# Shaping a minibinder for methylmalonyl-CoA epimerase

Target, a bacterial methylmalonyl-CoA epimerase: MYKKISHIGIVVEDIDVSSKFYTDCLGWVSEGIEEVLDQKVKVCFFTIGESRIELVQPTDENTGVYKFLEERGFKDTVHHIAYEVENIEKELENLKTKGVKLIDEKPRKGAHGMKIAFIHPKASNGVLVEICEPENK

Starting binder, 67 residues: DISEEAEEFLERFIDLAESLSDKEDREEISRLIYIFQTYLFDGGDPEDIEEMMESLEEILEEYEARN

Co-folded model of the target and the binder:
Amino acid sequence: MYKKISHIGIVVEDIDVSSKFYTDCLGWVSEGIEEVLDQKVKVCFFTIGESRIELVQPTDENTGVYKFLEERGFKDTVHHIAYEVENIEKELENLKTKGVKLIDEKPRKGAHGMKIAFIHPKASNGVLVEICEPENK
Amino acid sequence: DISEEAEEFLERFIDLAESLSDKEDREEISRLIYIFQTYLFDGGDPEDIEEMMESLEEILEEYEARN
Repeated sequence: MYKKISHIGIVVEDIDVSSKFYTDCLGWVSEGIEEVLDQKVKVCFFTIGESRIELVQPTDENTGVYKFLEERGFKDTVHHIAYEVENIEKELENLKTKGVKLIDEKPRKGAHGMKIAFIHPKASNGVLVEICEPENK
Repeated sequence: DISEEAEEFLERFIDLAESLSDKEDREEISRLIYIFQTYLFDGGDPEDIEEMMESLEEILEEYEARN
């Protein structure tokens, strides 16, 4: 069972510039810009209802985020959507029986105490899909 | 060393993202790079990282054959 959109990832060229549209024009509250040195990105989250918008700026050209942004002409663009499910193990089994190609047949540890898995990009017709579940309740 | 092997593996994907002639192929490679980097940096154990590289090797070889 799919519970909600967990977050939508938007890759951006300049997170300081891009975040101002959301704060100053849309009136959203920023959670702050943070640099994630290991992942070579800066991120900025906005909470909207039960979902979050995540802005992601690459800080290094040898990242998937940078390469995707480059192919899109360095214009801000939606990169991935993460969906929260009730039971990620059961949903992966369900997708597998439907013949959906998976990158992961079992969940892996993700950020913020989440179990995550990615669906193979070819299966989702060009929109990268992540499914997730909180590790505990 | 898993981290050295992982870096070499990542370089193969980066080279494809820069050299493949088809735009859709380059975009797909960029997504695969993102997925791999997500798992590398979120504290996956070495066995899980090695398993991921084995899974991606076949995909990587397919794209290298197109190049």

The site combines a hydrophobic patch (the target's V65, F68, I103, F118, P121 and L128) with a charged rim (its K67, E71, R72, K106 and R108). The binder lays helix 2 across it, flanked by helices 1 and 3.

All structures and binding outcomes here are computer predictions, not measurements. Each mutant is made from, and compared with, the best design so far, called the incumbent. Substitutions are always in the binder.

## The middle of helix 2

Problem: Do Y to F at position 39 and D to G at position 48 together help binding, hinder it, or neither?

Solution: Neither, as predicted. F39 still rests on the target's R108 but leaves its I116 and F118, while G48 gives up salt bridges to its K106 and R108. A new hydrogen bond from the binder's I35 backbone to R108 may compensate.

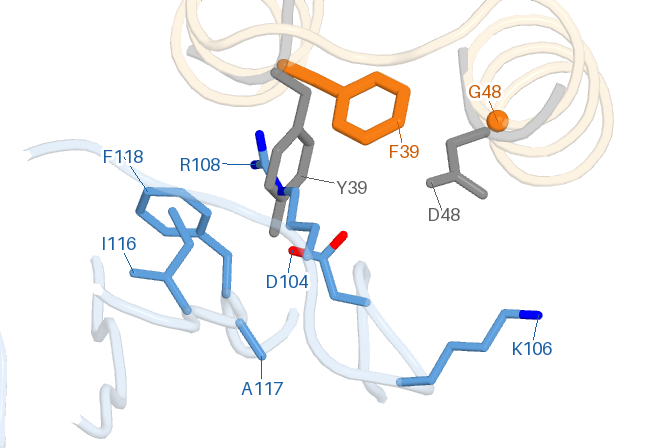
Substitutions at positions 39 and 48 near the target's K106, R108 and F118, with old side chains gray, new ones orange and target residues blue. Throughout, dashed lines are the polar contacts of just the one model drawn; a bond that most other predictions lack is treated as absent in the text.

Problem: Is binding diminished by Q to E at position 37?

Solution: No, predicted binding is about the same. Q37 hydrogen-bonds to the target's backbone at N62 and G64. E37 keeps the G64 bond and lies against the target's T63, apparently a fair exchange.

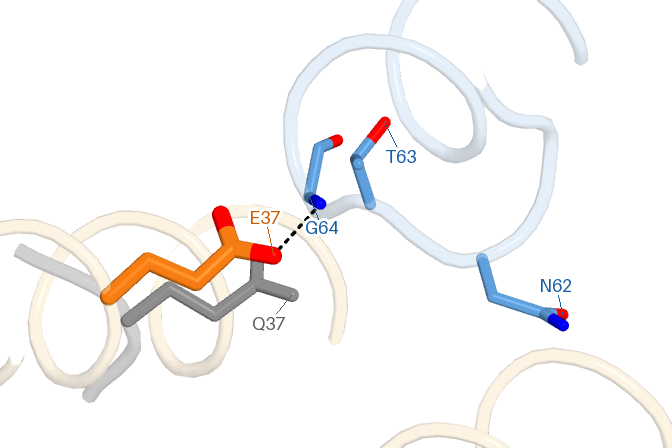
Q to E at position 37, beside the target's N62, T63 and G64.

Problem: Categorise I to T at position 35 with Y to F at position 39: affinity-enhancing, affinity-reducing or neutral.

Solution: Strongly affinity-reducing, in the prediction. T35 keeps the target's I103, F118 and L128 but loses its P121, and F39 again touches only its R108. Since the earlier F39 mutant holds level, suspicion falls on polar threonine in hydrophobic surroundings.

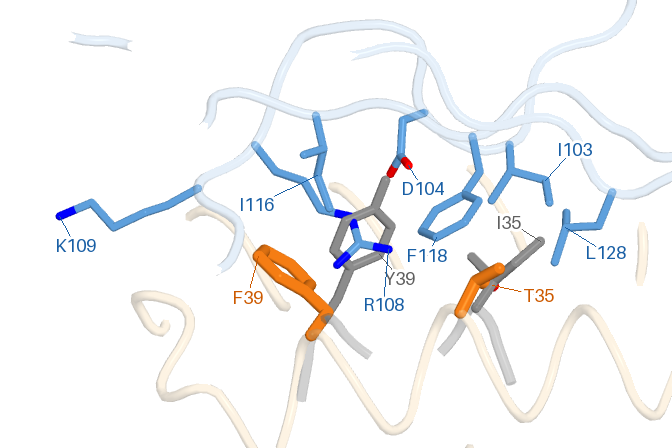
Substitutions at positions 35 and 39, near the target's I103, R108 and F118.

Problem: What does Y to L at position 34 do to the strength of the complex?

Solution: It is predicted to weaken it greatly. Y34 nestles among the target's V65, H79, H80, F118 and L128; with leucine, the binder cannot be placed reliably. A shorter, nonaromatic side chain probably underfills this pocket.

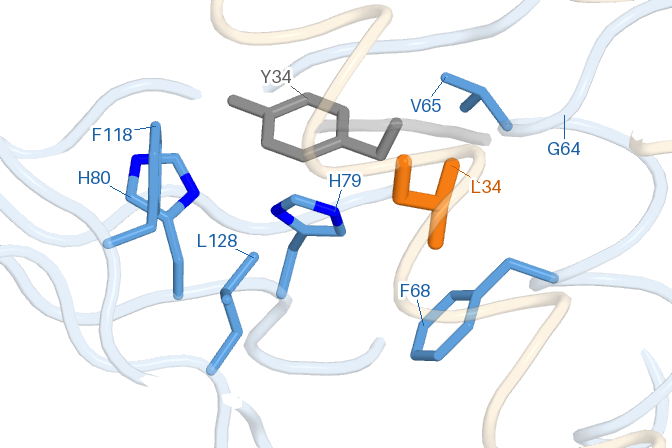
Y to L at position 34, among the target's V65, H79 and F118.

Problem: Is Y to I at position 34 likely to strengthen binding?

Solution: No, predicted binding is far weaker, again without a dependable arrangement of the complex. Hydrophobicity alone seems insufficient: isoleucine lacks the ring's reach and flat face.

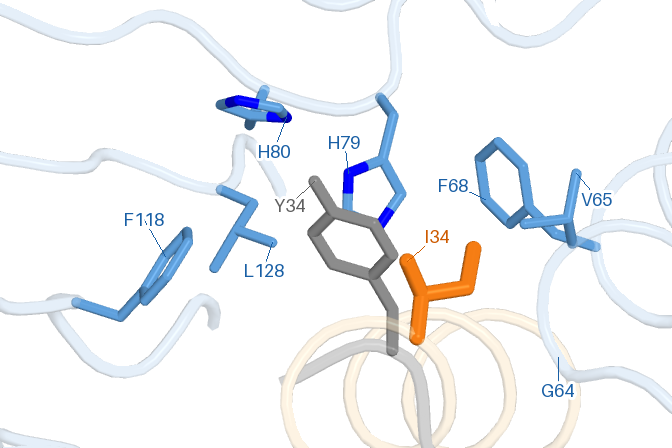
Y to I at position 34, among the target's V65, H79 and F118.

Problem: What is your verdict on Y to L at position 39: help, hindrance or neither?

Solution: A predicted help, and this mutant becomes the incumbent. L39 stays against the target's R108 but leaves its I116 and F118. R108 now hydrogen-bonds to the binder's T38 and I35 backbone, so the smaller side chain may let the arginine settle better. The F39 mutants also gain the backbone bond, but not the one to T38.

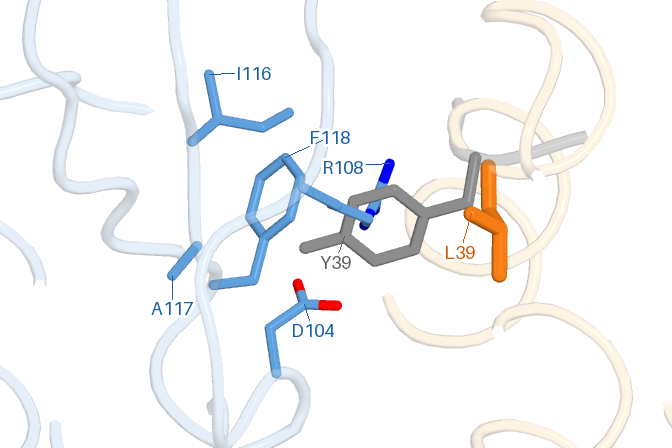
Y to L at position 39, beside the target's R108, I116 and F118.

## The rim and the hydrophobic patch

Problem: Is binding diminished by A to W at position 17 with K to Q at position 23?

Solution: Yes, it is predicted to fall. W17 spreads from the target's K67 onto its E70 and E71, but Q23 loses the salt bridge to E71, and the binder's E18 loses its bridge to K67. Extra bulk may be a poor trade for charge pairing, though neither substitution is tested alone.

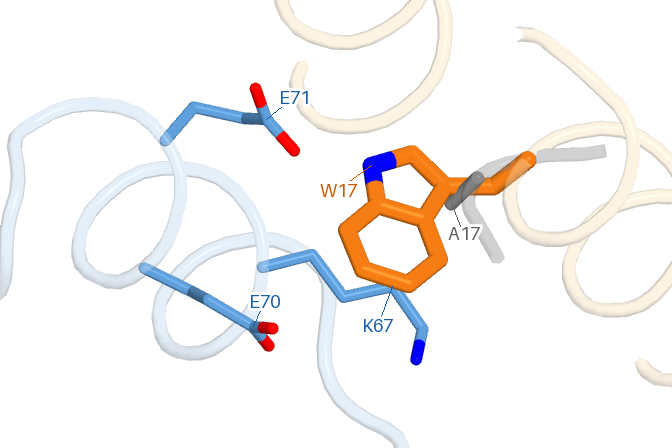
A to W at position 17, against the target's K67, E70 and E71.

Problem: Categorise Y to W at position 34 by its effect on affinity.

Solution: Strongly affinity-reducing, by prediction. W34 retains all of tyrosine's partners and adds the target's G64, so lost contacts at this position cannot explain the drop. The larger ring may fit awkwardly in this incumbent's interface.

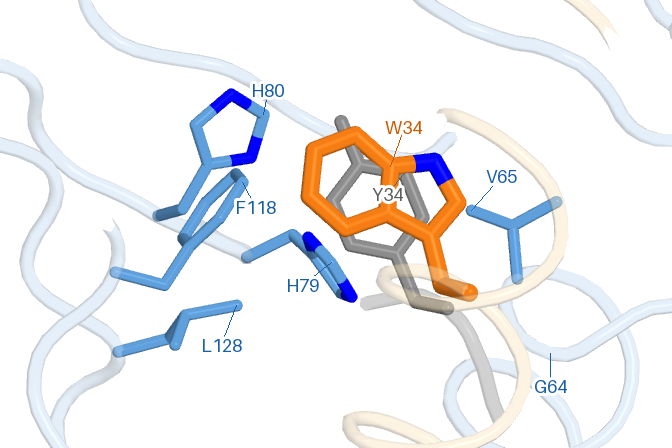
Y to W at position 34, among the target's G64, H79 and F118.

Problem: What does I to T at position 35, alone, do to the complex?

Solution: It greatly weakens the modelled complex. T35 touches the target's I103, F118 and L128 just as I35 does, and keeps the backbone bond to its R108. The likely cost is chemical: threonine offers less hydrocarbon and puts a hydroxyl against nonpolar neighbours.

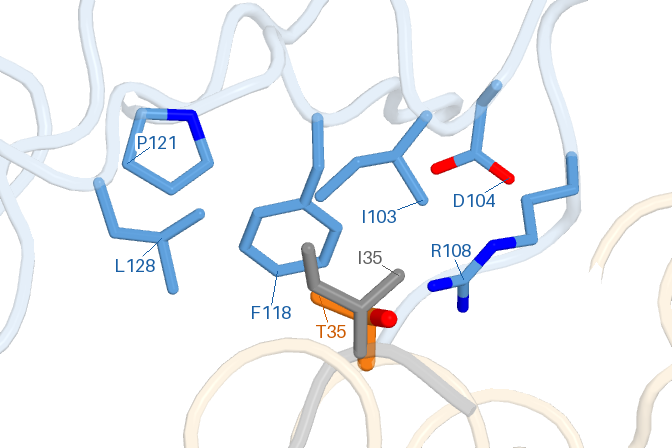
I to T at position 35, against the target's I103, F118 and L128.

Problem: Are E to K at position 18 and S to A at position 30 likely to strengthen binding?

Solution: No, the prediction is neutral. K18 forfeits the salt bridge to the target's K67 and only grazes the surface. A30 sits on the target's K67 and F68 as serine does, suggesting that the hydroxyl is dispensable.

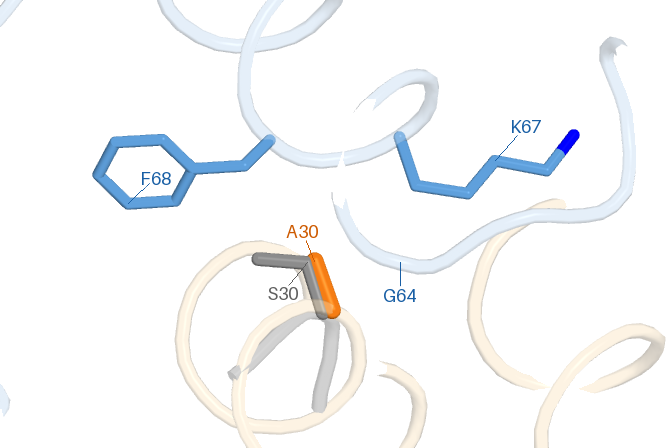
S to A at position 30, beside the target's K67 and F68.

Problem: Does D to E at position 42 help, hinder, or neither?

Solution: It is a large predicted hindrance. D42 lies against the target's G110; E42 leaves it and hydrogen-bonds to the target's Q39. The charge is unchanged, so the extra length probably spoils a close fit.

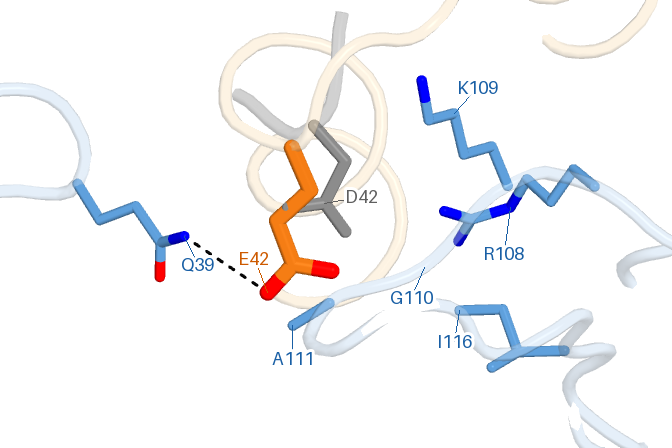
D to E at position 42, near the target's Q39 and G110.

Problem: Is binding diminished by R to P at position 26 with R to T at position 31?

Solution: Yes, predicted binding drops sharply, and no trustworthy docked structure emerges. The mutant removes R26, which pairs with the target's E71, and R31, which contacts its P121 and G126. Proline may also disrupt helix 2, but the effects cannot be separated.

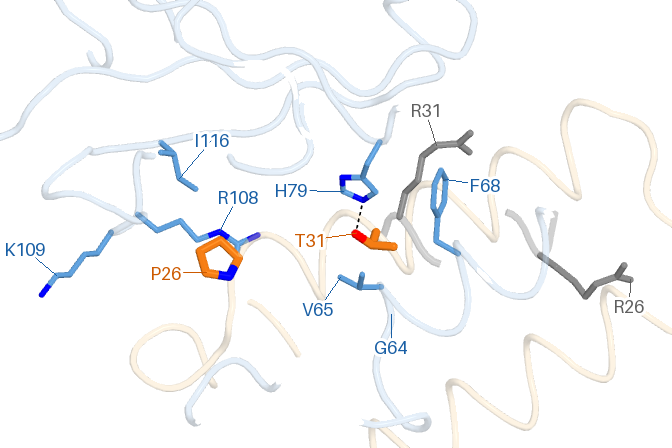
Substitutions at positions 26 and 31, with target residues including V65, F68 and H79.

## The flanking helices and their helix 2 neighbours

Problem: Categorise L to F at position 39 with E to P at position 51 by their effect on affinity.

Solution: Affinity-neutral, as computed. F39 rests on the target's R108 like leucine, while P51 loses the salt bridge to its K106. New hydrogen bonds, from the binder's D42 to the target's Q39 and the binder's Y63 to the target's K122, may offset that loss.

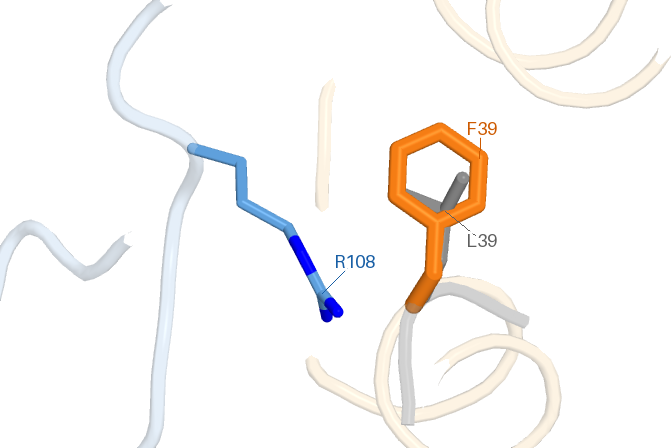
L to F at position 39, against the target's R108.

Problem: What do S to A at position 30 and Y to F at position 63 do to the complex?

Solution: Nothing notable is predicted. A30 again preserves contact with the target's K67 and F68. Y63 only brushes the target's K122, so little seems lost when F63 drifts out of contact.

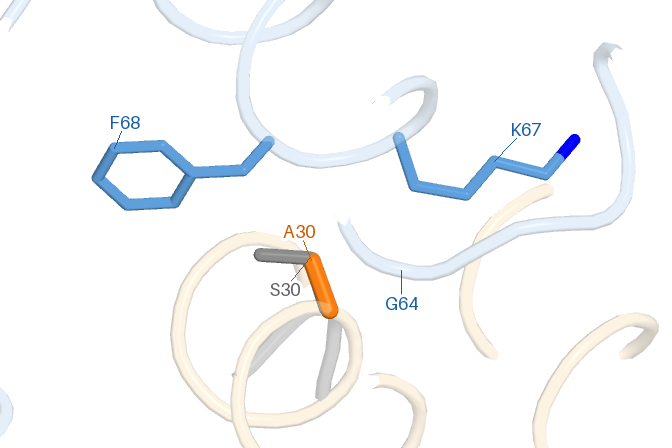
S to A at position 30, near the target's G64, K67 and F68.

Problem: Are I to L at position 14 and R to H at position 31 likely to strengthen binding?

Solution: Yes, the prediction improves, and the incumbent now carries L14, H31 and L39. L14 touches the target's N62, as isoleucine does. H31 gives up a backbone bond to the target's G126 but escapes arginine's like-charge encounter with its R72, and settles against its F68, P121 and L128. A compact, mostly neutral ring plausibly suits that patch, although the gain belongs to the pair.

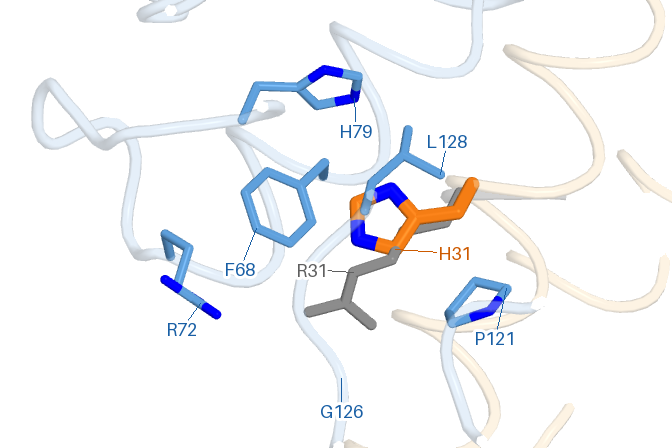
R to H at position 31, among the target's F68, R72, P121 and L128.

Problem: What is your verdict on A to Q at position 17 with Y to W at position 34?

Solution: Neither help nor hindrance is predicted. Q17 keeps alanine's contact with the target's K67. W34 holds the target's V65 and H79 but trades its F118 and L128 for T63 and G64, while the binder's H31 gains a hydrogen bond to H79.

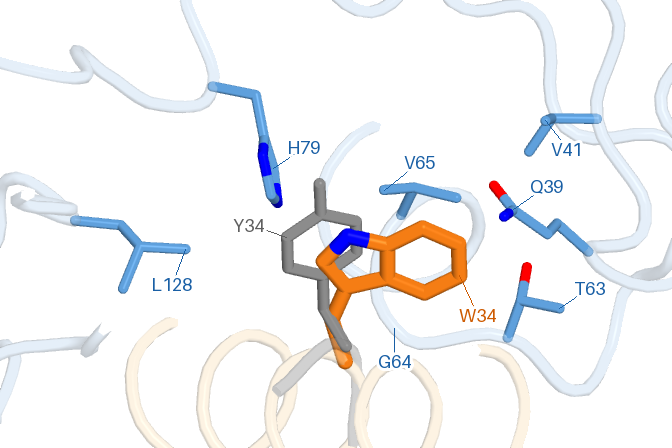
Y to W at position 34, beside the target's T63, G64, V65 and H79.

Problem: Is binding diminished by Y to W at position 34 alone, in this incumbent?

Solution: No, predicted binding is undiminished. W34 makes the same shift toward the target's T63 and G64, so Q17 is not needed for tolerance. This substitution is very costly before L14 and H31 arrive; perhaps they permit a different seat for the ring.

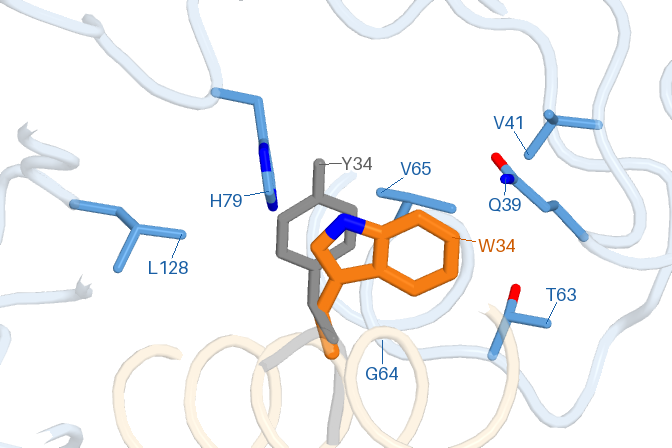
Y to W at position 34 alone, near the target's T63, G64 and H79.

Problem: Categorise Q to S at position 37 with S to Y at position 55 by their effect on affinity.

Solution: Strongly affinity-reducing in the prediction, with no reliable placement of the binder. Serine may be too short for Q37's bonds to the target's N62 and G64 backbone, and tyrosine may crowd the target's I103, which S55 scarcely touches. Either could be responsible.

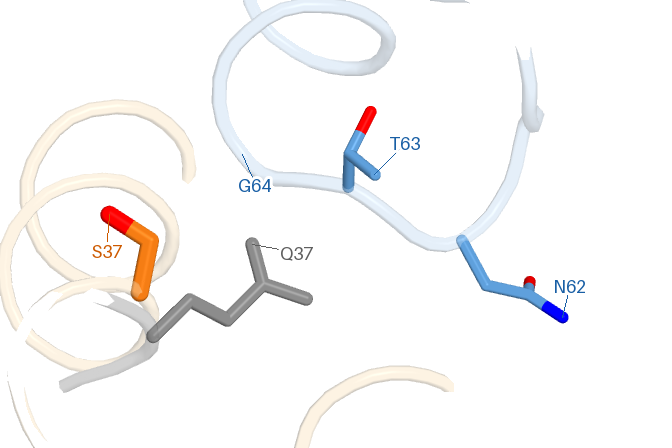
Q to S at position 37, overlaid on the incumbent's pose beside the target's N62, T63 and G64.

## What this target wants

The best design is: DISEEAEEFLERFLDLAESLSDKEDREEISHLIYIFQTLLFDGGDPEDIEEMMESLEEILEEYEARN

It carries I to L at position 14, R to H at position 31 and Y to L at position 39. Its interface is confidently modelled, and its predicted binding is far better than the starting binder's.

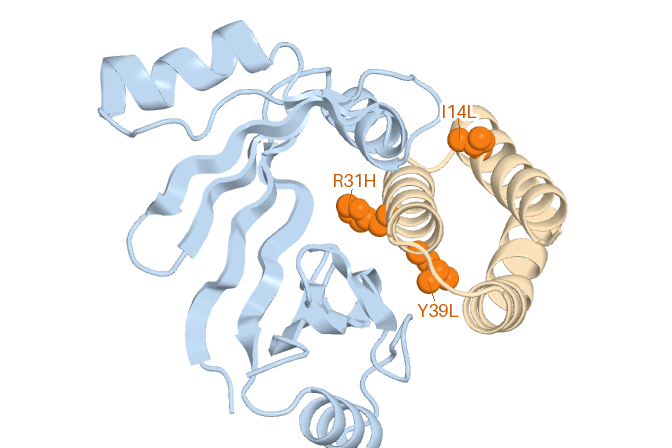
The final complex, with the target pale blue, the binder pale orange and the substituted side chains as orange spheres.

The predictions favor an interface carried by helix 2. Binder position 34 needs an aromatic ring by the target's V65 and H79: tyrosine is dependable, tryptophan depends on context, and leucine and isoleucine should be avoided. Position 35 wants hydrophobic isoleucine rather than threonine against the target's I103, F118 and L128. Position 42 wants short aspartate rather than glutamate beside the target's G110.

Leucine is favored over tyrosine at position 39, next to the target's R108, and histidine at position 31 is favored in combination with L14. Position 37 accepts glutamine or glutamate, both long enough to reach the target's backbone, and position 30 accepts serine or alanine.

The binder's salt bridges from E18, D48 and E51 appear individually expendable in the paired mutants tried. Its K23 and R26, facing the target's E71, are safer kept, since mutants lacking either are predicted to bind less well. Proline within helix 2 and bulk at position 55 also deserve caution, though each is seen only alongside another substitution.